Interviewer: The target is an outer membrane protein beta-barrel domain-containing protein from Fibrobacter: MKLKYFIPIFALATATAANALPFKIAPYGEFGWLWADGDGISDSQIGFEDSDIGLRGQLGAIIRKTVVADLFVQTGIVAGGAFAQYKNKPLVDNHYYLKRGHFGIPLSVGYTFIDKINVQAGTQFNMEHSDTHYVNHEYHAYHAEFDFTAGASYNITENNELGIKLTIRENETALGVSYNYWIF

The starting minibinder is: SLEEALQKLEDFAETNDLDSKESHIEMKEIILEILEELLEEVEGKNPPASIVLKIMIAITKAFIDYFKSSS

Backbone model:
């Protein structure tokens, strides 16, 4: 249902960017920290709490198109992963962790102030493969998930952009540092 | 064409729940078509952009191959 509306918007943005050459493209990377809420993982309310600080990262390429003045739309292809370990109660030597890989399509709108400061907000669609370790078993699952994303970045030069990105989904928040190099 | 590949993605998204390895592989294959069409638009016109797209195509192919070979 949500994917039903996301894909047409992505398709329109991509077709519009391709028709309006030249467009800006950049290799893109981000890395940061992830915090996860234990409520969404287990039905055992005694054994699990919120995670310790986890890790999240992704690499890929992004395309940005100025729509009018300083307003832009941005999309791309990224791949990455996340790892988090949830806290166990004392006296229970069980560890629950989540390892996740994803292939994602970000989609955002943004604005550039004084040619230097970019802000943007949007979503990222992810095709995910997760591994869950539970006692003596590992479980693998495939699913799709949407993130809400928001970011602020600084144009160090015409080509170098460094920023901070917030990524939110149900029961999970990540804060990362982003970098990309604009080819134009 | 790029428009045809994007339409494939829309059609696939309408009819699939993306809850299996096979559905993820097929969606990645459609995304690969989109990347290849974008490369055709820029190749010869913007060499650095062509290189970035070629790398993304290679990464996407590697992910497809990895999941096709895993159980």
């Amino acid at each position: 249902m949500k994917l039903k509306y996301f894909i047409p918007i992505f398709a329109l943005a991509t077709a519009t960017a391709a028709n309006a050459l030249p467009f800006k493209i950049a290799p893109y990377g981000e890395f940061g920290w992830l915090w996860a809420d234990g409520d969404g993982i287990s039905d055992s309310q005694i054994g699990f709490e919120d995670s310790d600080i986890g890790l999240r990262g992704q690499l890929g390429a992004i395309i940005r198109k100025t729509v009018v003045a300083d307003l832009f739309v941005q999309t791309g292809i990224v791949a990455g992963g996340a790892f988090a370990q949830y806290k166990n109660k004392p006296l229970v030597d069980n560890h629950y962790y989540l390892k996740r890989g994803h292939f994602g399509i970000p989609l955002s709108v943004g604005y550039t102030f004084i040619d230097k400061i970019n802000v943007q907000a949007g979503t990222q669609f992810n095709m995910e493969h997760s591994d869950t370790h539970y006692v003596n078993h590992e479980y693998h699952a495939y699913h799709a998930e949407f993130d809400f994303t928001a970011g602020a970045s600084y144009n160090i030069t015409e080509n170098n952009e460094l920023g901070i990105k917030l990524t939110i989904r149900e029961n999970e928040t990540a804060l990362g540092v982003s970098y990309n190099y604009w080819i134009f | 064409s790029l428009e045809e590949a994007l339409q494939k993605l829309e059609d696939f998204a309408e009819t699939n729940d993306l809850d299996s390895k096979e559905s993820h592989i097929e969606m990645k294959e459609i995304i690969l078509e989109i990347l290849e069409e974008l490369l055709e638009e820029v190749e010869g016109k913007n060499p650095p952009a062509s290189i970035v797209l070629k790398i993304m195509i290679a990464i996407t192919k590697a992910f497809i191959d990895y999941f096709k070979s895993s159980s």

Designer: All structures and binding outcomes here are computer predictions, not measurements.

Interviewer: What happens with binder edits Asp19 to Ser, Lys21 to Glu and Phe67 to Gln?

Designer: Predicted affinity falls sharply. Loop residue 19 originally grazes the target's Tyr142, while Lys21 in helix 2 and Phe67 in helix 3 lean on it. Losing that cover may matter, but the candidate has no reliable placement to inspect.

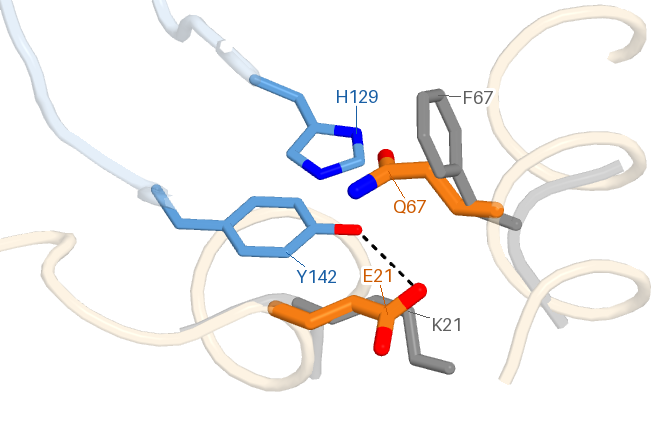
Lys21 to Glu and Phe67 to Gln near target His129 and Tyr142, with old side chains gray, new ones orange and target residues blue. In every panel, a dashed line is a polar contact in that particular model; only those that persist from model to model count as bonds in the text.

Interviewer: And His24 to Val, Val52 to Ile and Met56 to Thr?

Designer: This candidate is predicted to bind far worse, with no dependable pose. His24 in helix 2 originally meets target Met127, Glu128, Tyr142 and His143, while helix 3 residues 52 and 56 meet target Ile25 and Ile77. The shorter Val and Thr may leave gaps.

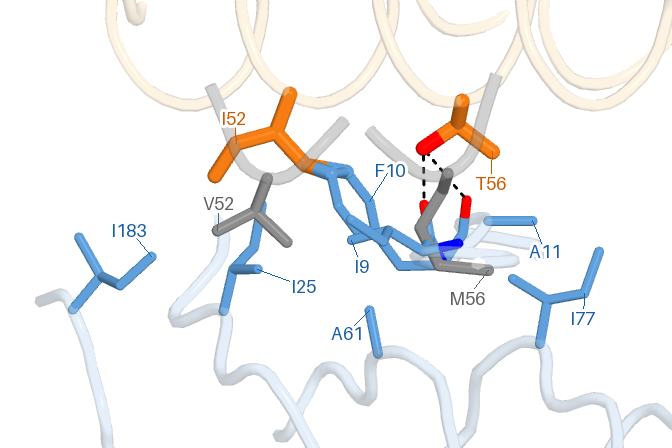
Val52 to Ile and Met56 to Thr near target Ile25, Ala61 and Ile77.

Interviewer: What about His24 to Leu, Pro48 to Phe and Thr60 to Phe?

Designer: A large predicted loss, again without a credible complex. In helix 3, Pro48 starts with no steady contact, but Thr60 already touches target Phe103, so a ring there might cause crowding. The starting design remains the current lead.

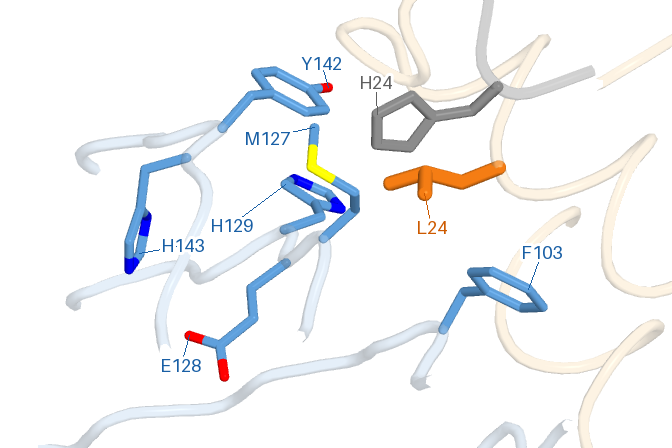
His24 to Leu near target Met127, Glu128, Tyr142 and His143.

Interviewer: Lys28 to Leu, Leu53 to Phe and Ser71 to Asn?

Designer: Predicted binding is greatly improved, making this the current lead. Leu28 in helix 2 keeps lysine's partners, target Phe103 and Met127, and probably suits their greasy surface by carrying no charge. Positions 53 and 71 previously lack steady contacts. Now Phe53 reaches target Ile63, and terminal Asn71 hydrogen-bonds to target His140 and, through backbone, Tyr142. Any of these could contribute.

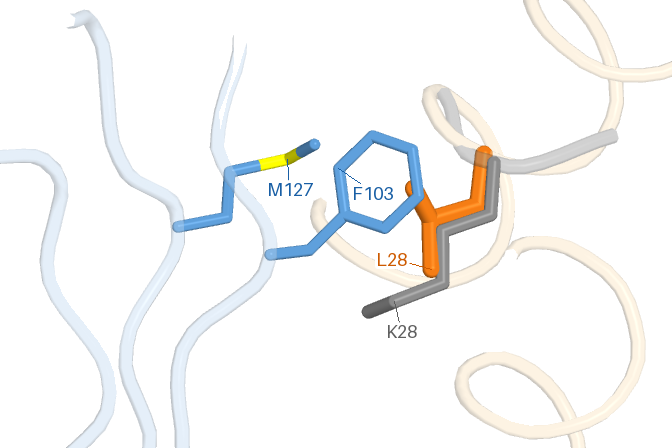
Lys28 to Leu beside target Phe103 and Met127.

Interviewer: How do His24 to Ile and Ile55 to Met fare?

Designer: Predicted affinity rises, and both join the current lead. Ile24 keeps target Met127 and Tyr142 but gives up Glu128 and His143. In helix 3, Ile55 only brushes target Pro27 and Gly60, whereas Met55 settles against them and Ala61. Its longer, flexible chain plausibly reaches that low surface more easily.

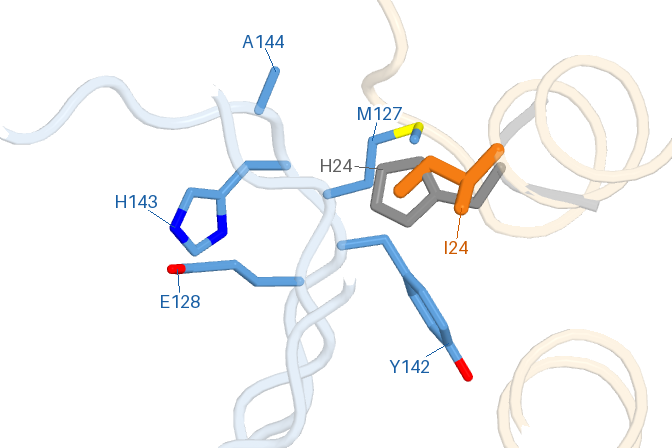
His24 to Ile near target Met127, Glu128, Tyr142 and His143.

Interviewer: Ser1 to Gly, Ile34 to Val and Ile51 to Thr?

Designer: Predicted binding is essentially unchanged, so the current lead stays. Positions 1 and 51 have no steady target contact either way, and Val34 in helix 2 loses only a faint touch on target Thr14.

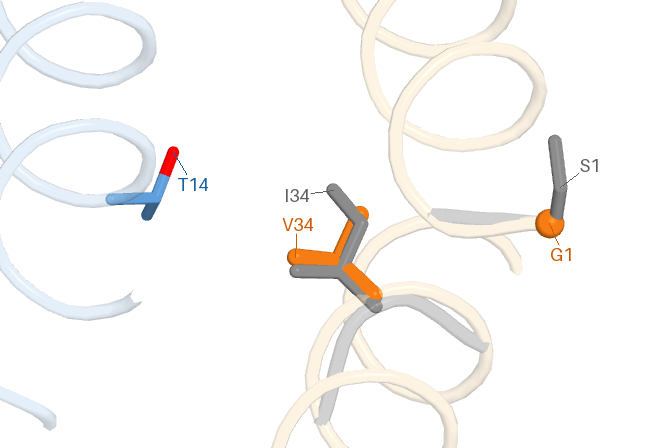
Ile34 to Val and Ser1 to Gly, shown with target Thr14.

Interviewer: Ala13 to Phe, Ser20 to Asp, Pro48 to Lys and Phe53 to Leu?

Designer: They are predicted to weaken binding and are dropped. Phe13 in helix 1 adds target Phe125 to Leu3 and Ile7, Lys48 adds target Phe184 to Ile183, and position 20 still skims target Tyr142. However, Leu53 loses the contact Phe53 makes with target Ile25 in the current lead, which may outweigh those additions.

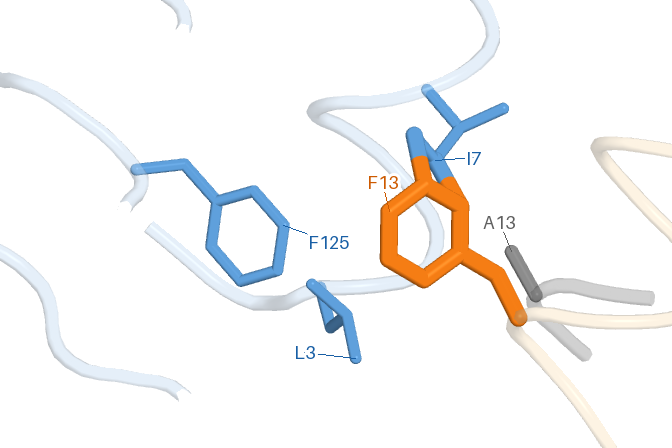
Ala13 to Phe near target Leu3, Ile7 and Phe125.

Interviewer: Met27 to Leu with Ile59 to Ala?

Designer: Predicted binding is severely reduced, and the pose becomes uncertain. Met27 in helix 2 normally rests on target Met127, while Ile59 in helix 3 lightly touches target Leu59, Gly60, Ala79 and Phe103. Branching at 27 could fit poorly, or alanine could leave a hollow.

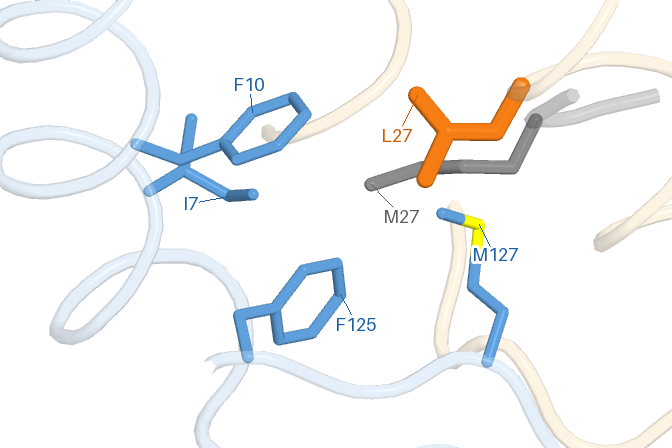
Met27 to Leu near target Ile7, Phe10, Phe125 and Met127.

Interviewer: Leu6 to Phe and Asp17 to Thr?

Designer: Predicted affinity holds about level, and neither is kept. Position 6 in helix 1 retains target Ala11 and trades Thr14 for Phe10, apparently an even exchange. Loop residue 17 loses only a slight touch on target Ala144.

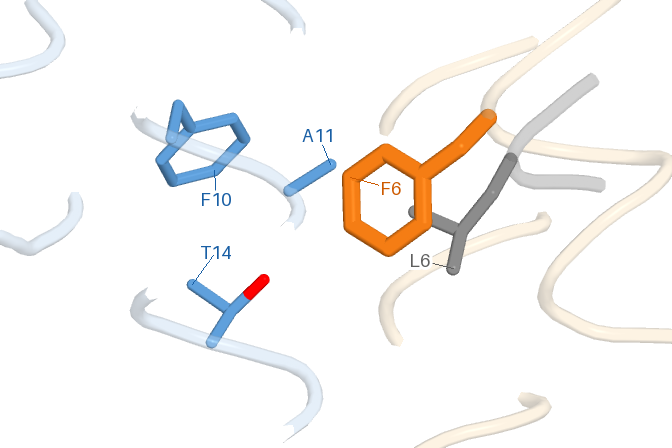
Leu6 to Phe near target Phe10, Ala11 and Thr14.

Interviewer: Leu28 to Ala, Ile31 to Thr and Phe67 to Asp?

Designer: The candidate is predicted to bind much worse. Ala28 loses target Phe103 and hardly reaches Met127. Thr31 in helix 2 still meets target Phe103, but is more polar. Asp67 keeps target Tyr142 while losing Glu128 and His129. Together they probably strip away too much nonpolar cover.

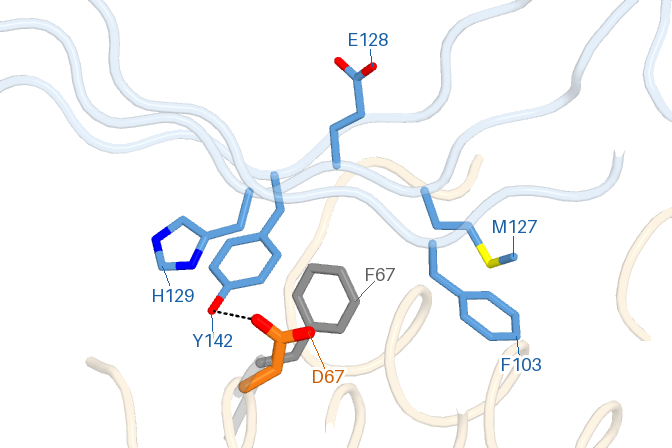
Phe67 to Asp near target Glu128, His129 and Tyr142.

Interviewer: Leu18 to Gln, Ile24 to Leu, Ile34 to Thr and Leu38 to Phe?

Designer: These bring a predicted loss. Loop residue 18 keeps its backbone hydrogen bond to target Ala144 but leaves Phe125 and Met127, perhaps because glutamine is too polar for them. Leu24 adds target His143, Thr34 slips off target Thr14, and Phe38 in helix 2 exchanges target Ala18 for Ala15.

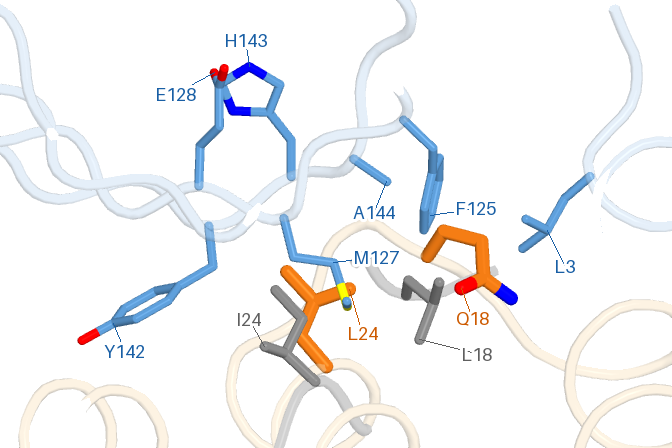
Leu18 to Gln and Ile24 to Leu near target Phe125, Met127, Tyr142 and Ala144.

Interviewer: Leu9 to Asn, Ile34 to Met and Ile59 to Leu?

Designer: Predicted affinity falls. Asn9 in helix 1 keeps target Ile7 but loses Phe10, a plausible cost of putting a polar group beside a greasy helix. Met34 has no steady contact. The binder's Leu59 sits more firmly on target Leu59 and Ala79 and adds Val78, without rescuing the candidate.

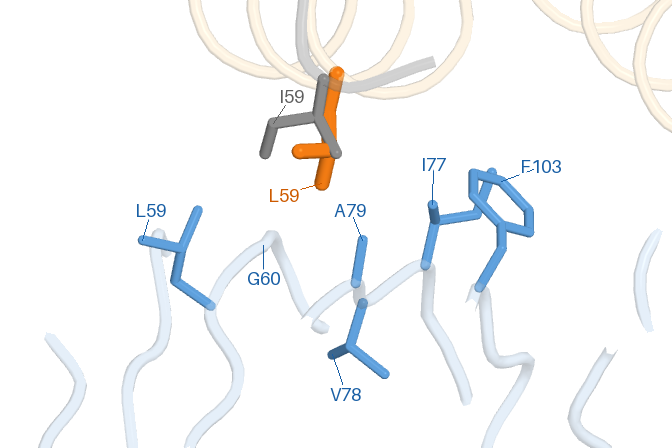
Binder Ile59 to Leu near target Leu59, Val78 and Ala79.

Interviewer: Val52 to Lys and Phe63 to Gln?

Designer: There is no clear predicted change, so the current lead stands. Lys52 keeps target Ile25, trades Ile183 for Phe184 and hydrogen-bonds to Phe23's backbone. Gln63 in helix 3 keeps target Ala79 and Phe103, loses Gly101 and hydrogen-bonds to His102's backbone. The new bonds may offset lost contacts elsewhere.

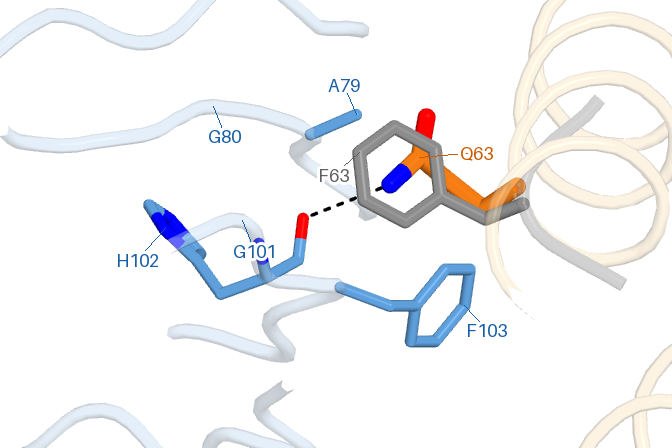
Phe63 to Gln near target Ala79, Gly101, His102 and Phe103.

Interviewer: Glu10 to Ile, Ile34 to Val, Val42 to Ala and Val52 to Ala?

Designer: They are predicted to strengthen binding, and all enter the current lead. Glu10 in helix 1 only grazes the target's helix, whereas Ile10 rests on its Pro8. Ala42 in helix 2 newly meets target Ala18, Ala52 keeps target Ile25 but releases Ile183, and Val34 loses its touch on target Thr14. Smaller side chains may allow a closer approach, since binder Glu41 also gains a hydrogen bond to target Asn19.

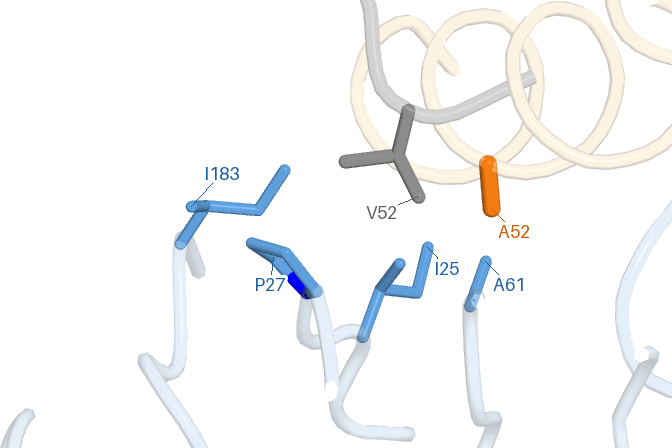
Val52 to Ala near target Ile25 and Ile183.

Interviewer: Ile10 to Leu, Leu18 to Tyr, Lys21 to Arg and Ile59 to Met?

Designer: Predicted binding is reduced. Leu10 adds target Ile7, Met59 adds target Val78 and Ala79, and Arg21 stays on target Tyr142. But Tyr18 loses target Phe125, Met127 and the backbone bond to Ala144, suggesting its ring fits the loop site poorly.

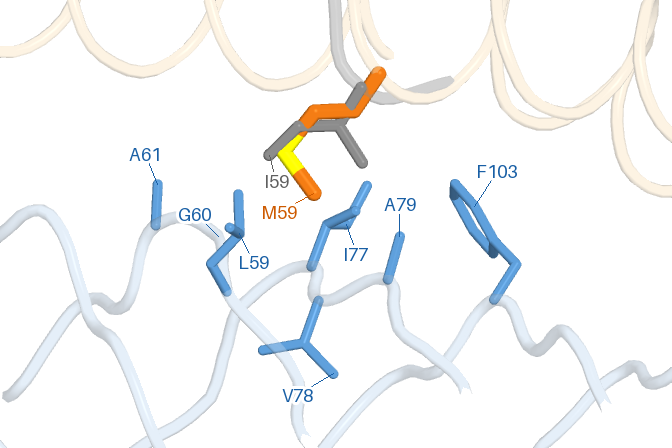
Ile59 to Met near target Gly60, Ile77, Val78 and Ala79.

Interviewer: Which design comes out best?

Designer: The one carrying Ile10, Ile24, Leu28, Val34, Ala42, Ala52, Phe53, Met55 and Asn71. It has a confidently modelled interface and is predicted to bind far better than the start: SLEEALQKLIDFAETNDLDSKESIIEMLEIILEVLEELLEEAEGKNPPASIAFKMMIAITKAFIDYFKSSN

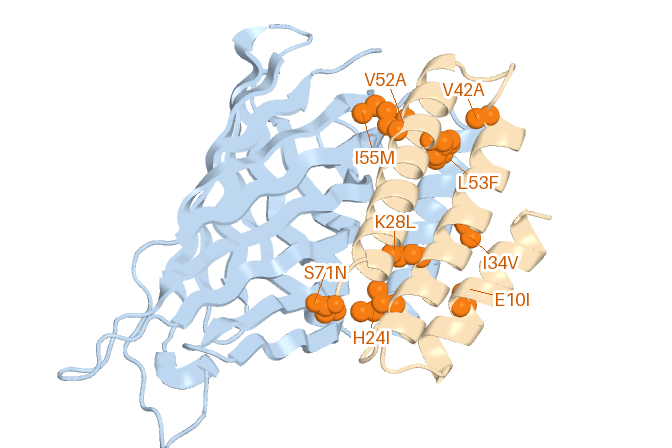
The final complex, with the target pale blue, the binder pale orange and changed side chains as orange spheres.

Interviewer: What does this target want from a binder?

Designer: The predictions favor broad nonpolar cover, though grouped edits leave individual credit uncertain. Binder Leu18, Ile24, Met27, Leu28 and Ile31 cover the strand patch of target Phe103, Phe125 and Met127. Binder Met55, Met56 and Ile59 cover target Pro27, Gly60, Ala61 and Ile77, and Phe67 lies against target Tyr142. Nonpolar residues at binder positions 6, 9, 10 and 38, with a small one at 42, suit the target's helix, while Asn71 supplies hydrogen bonds at the edge.

Positions 52 and 63 seem to tolerate polar side chains that reach target backbone. The predictions argue against polar replacements at binder positions 9, 18 and 67, a ring at 18, shrinking Leu28 or replacing Ile59. Added contacts alone do not guarantee a predicted gain.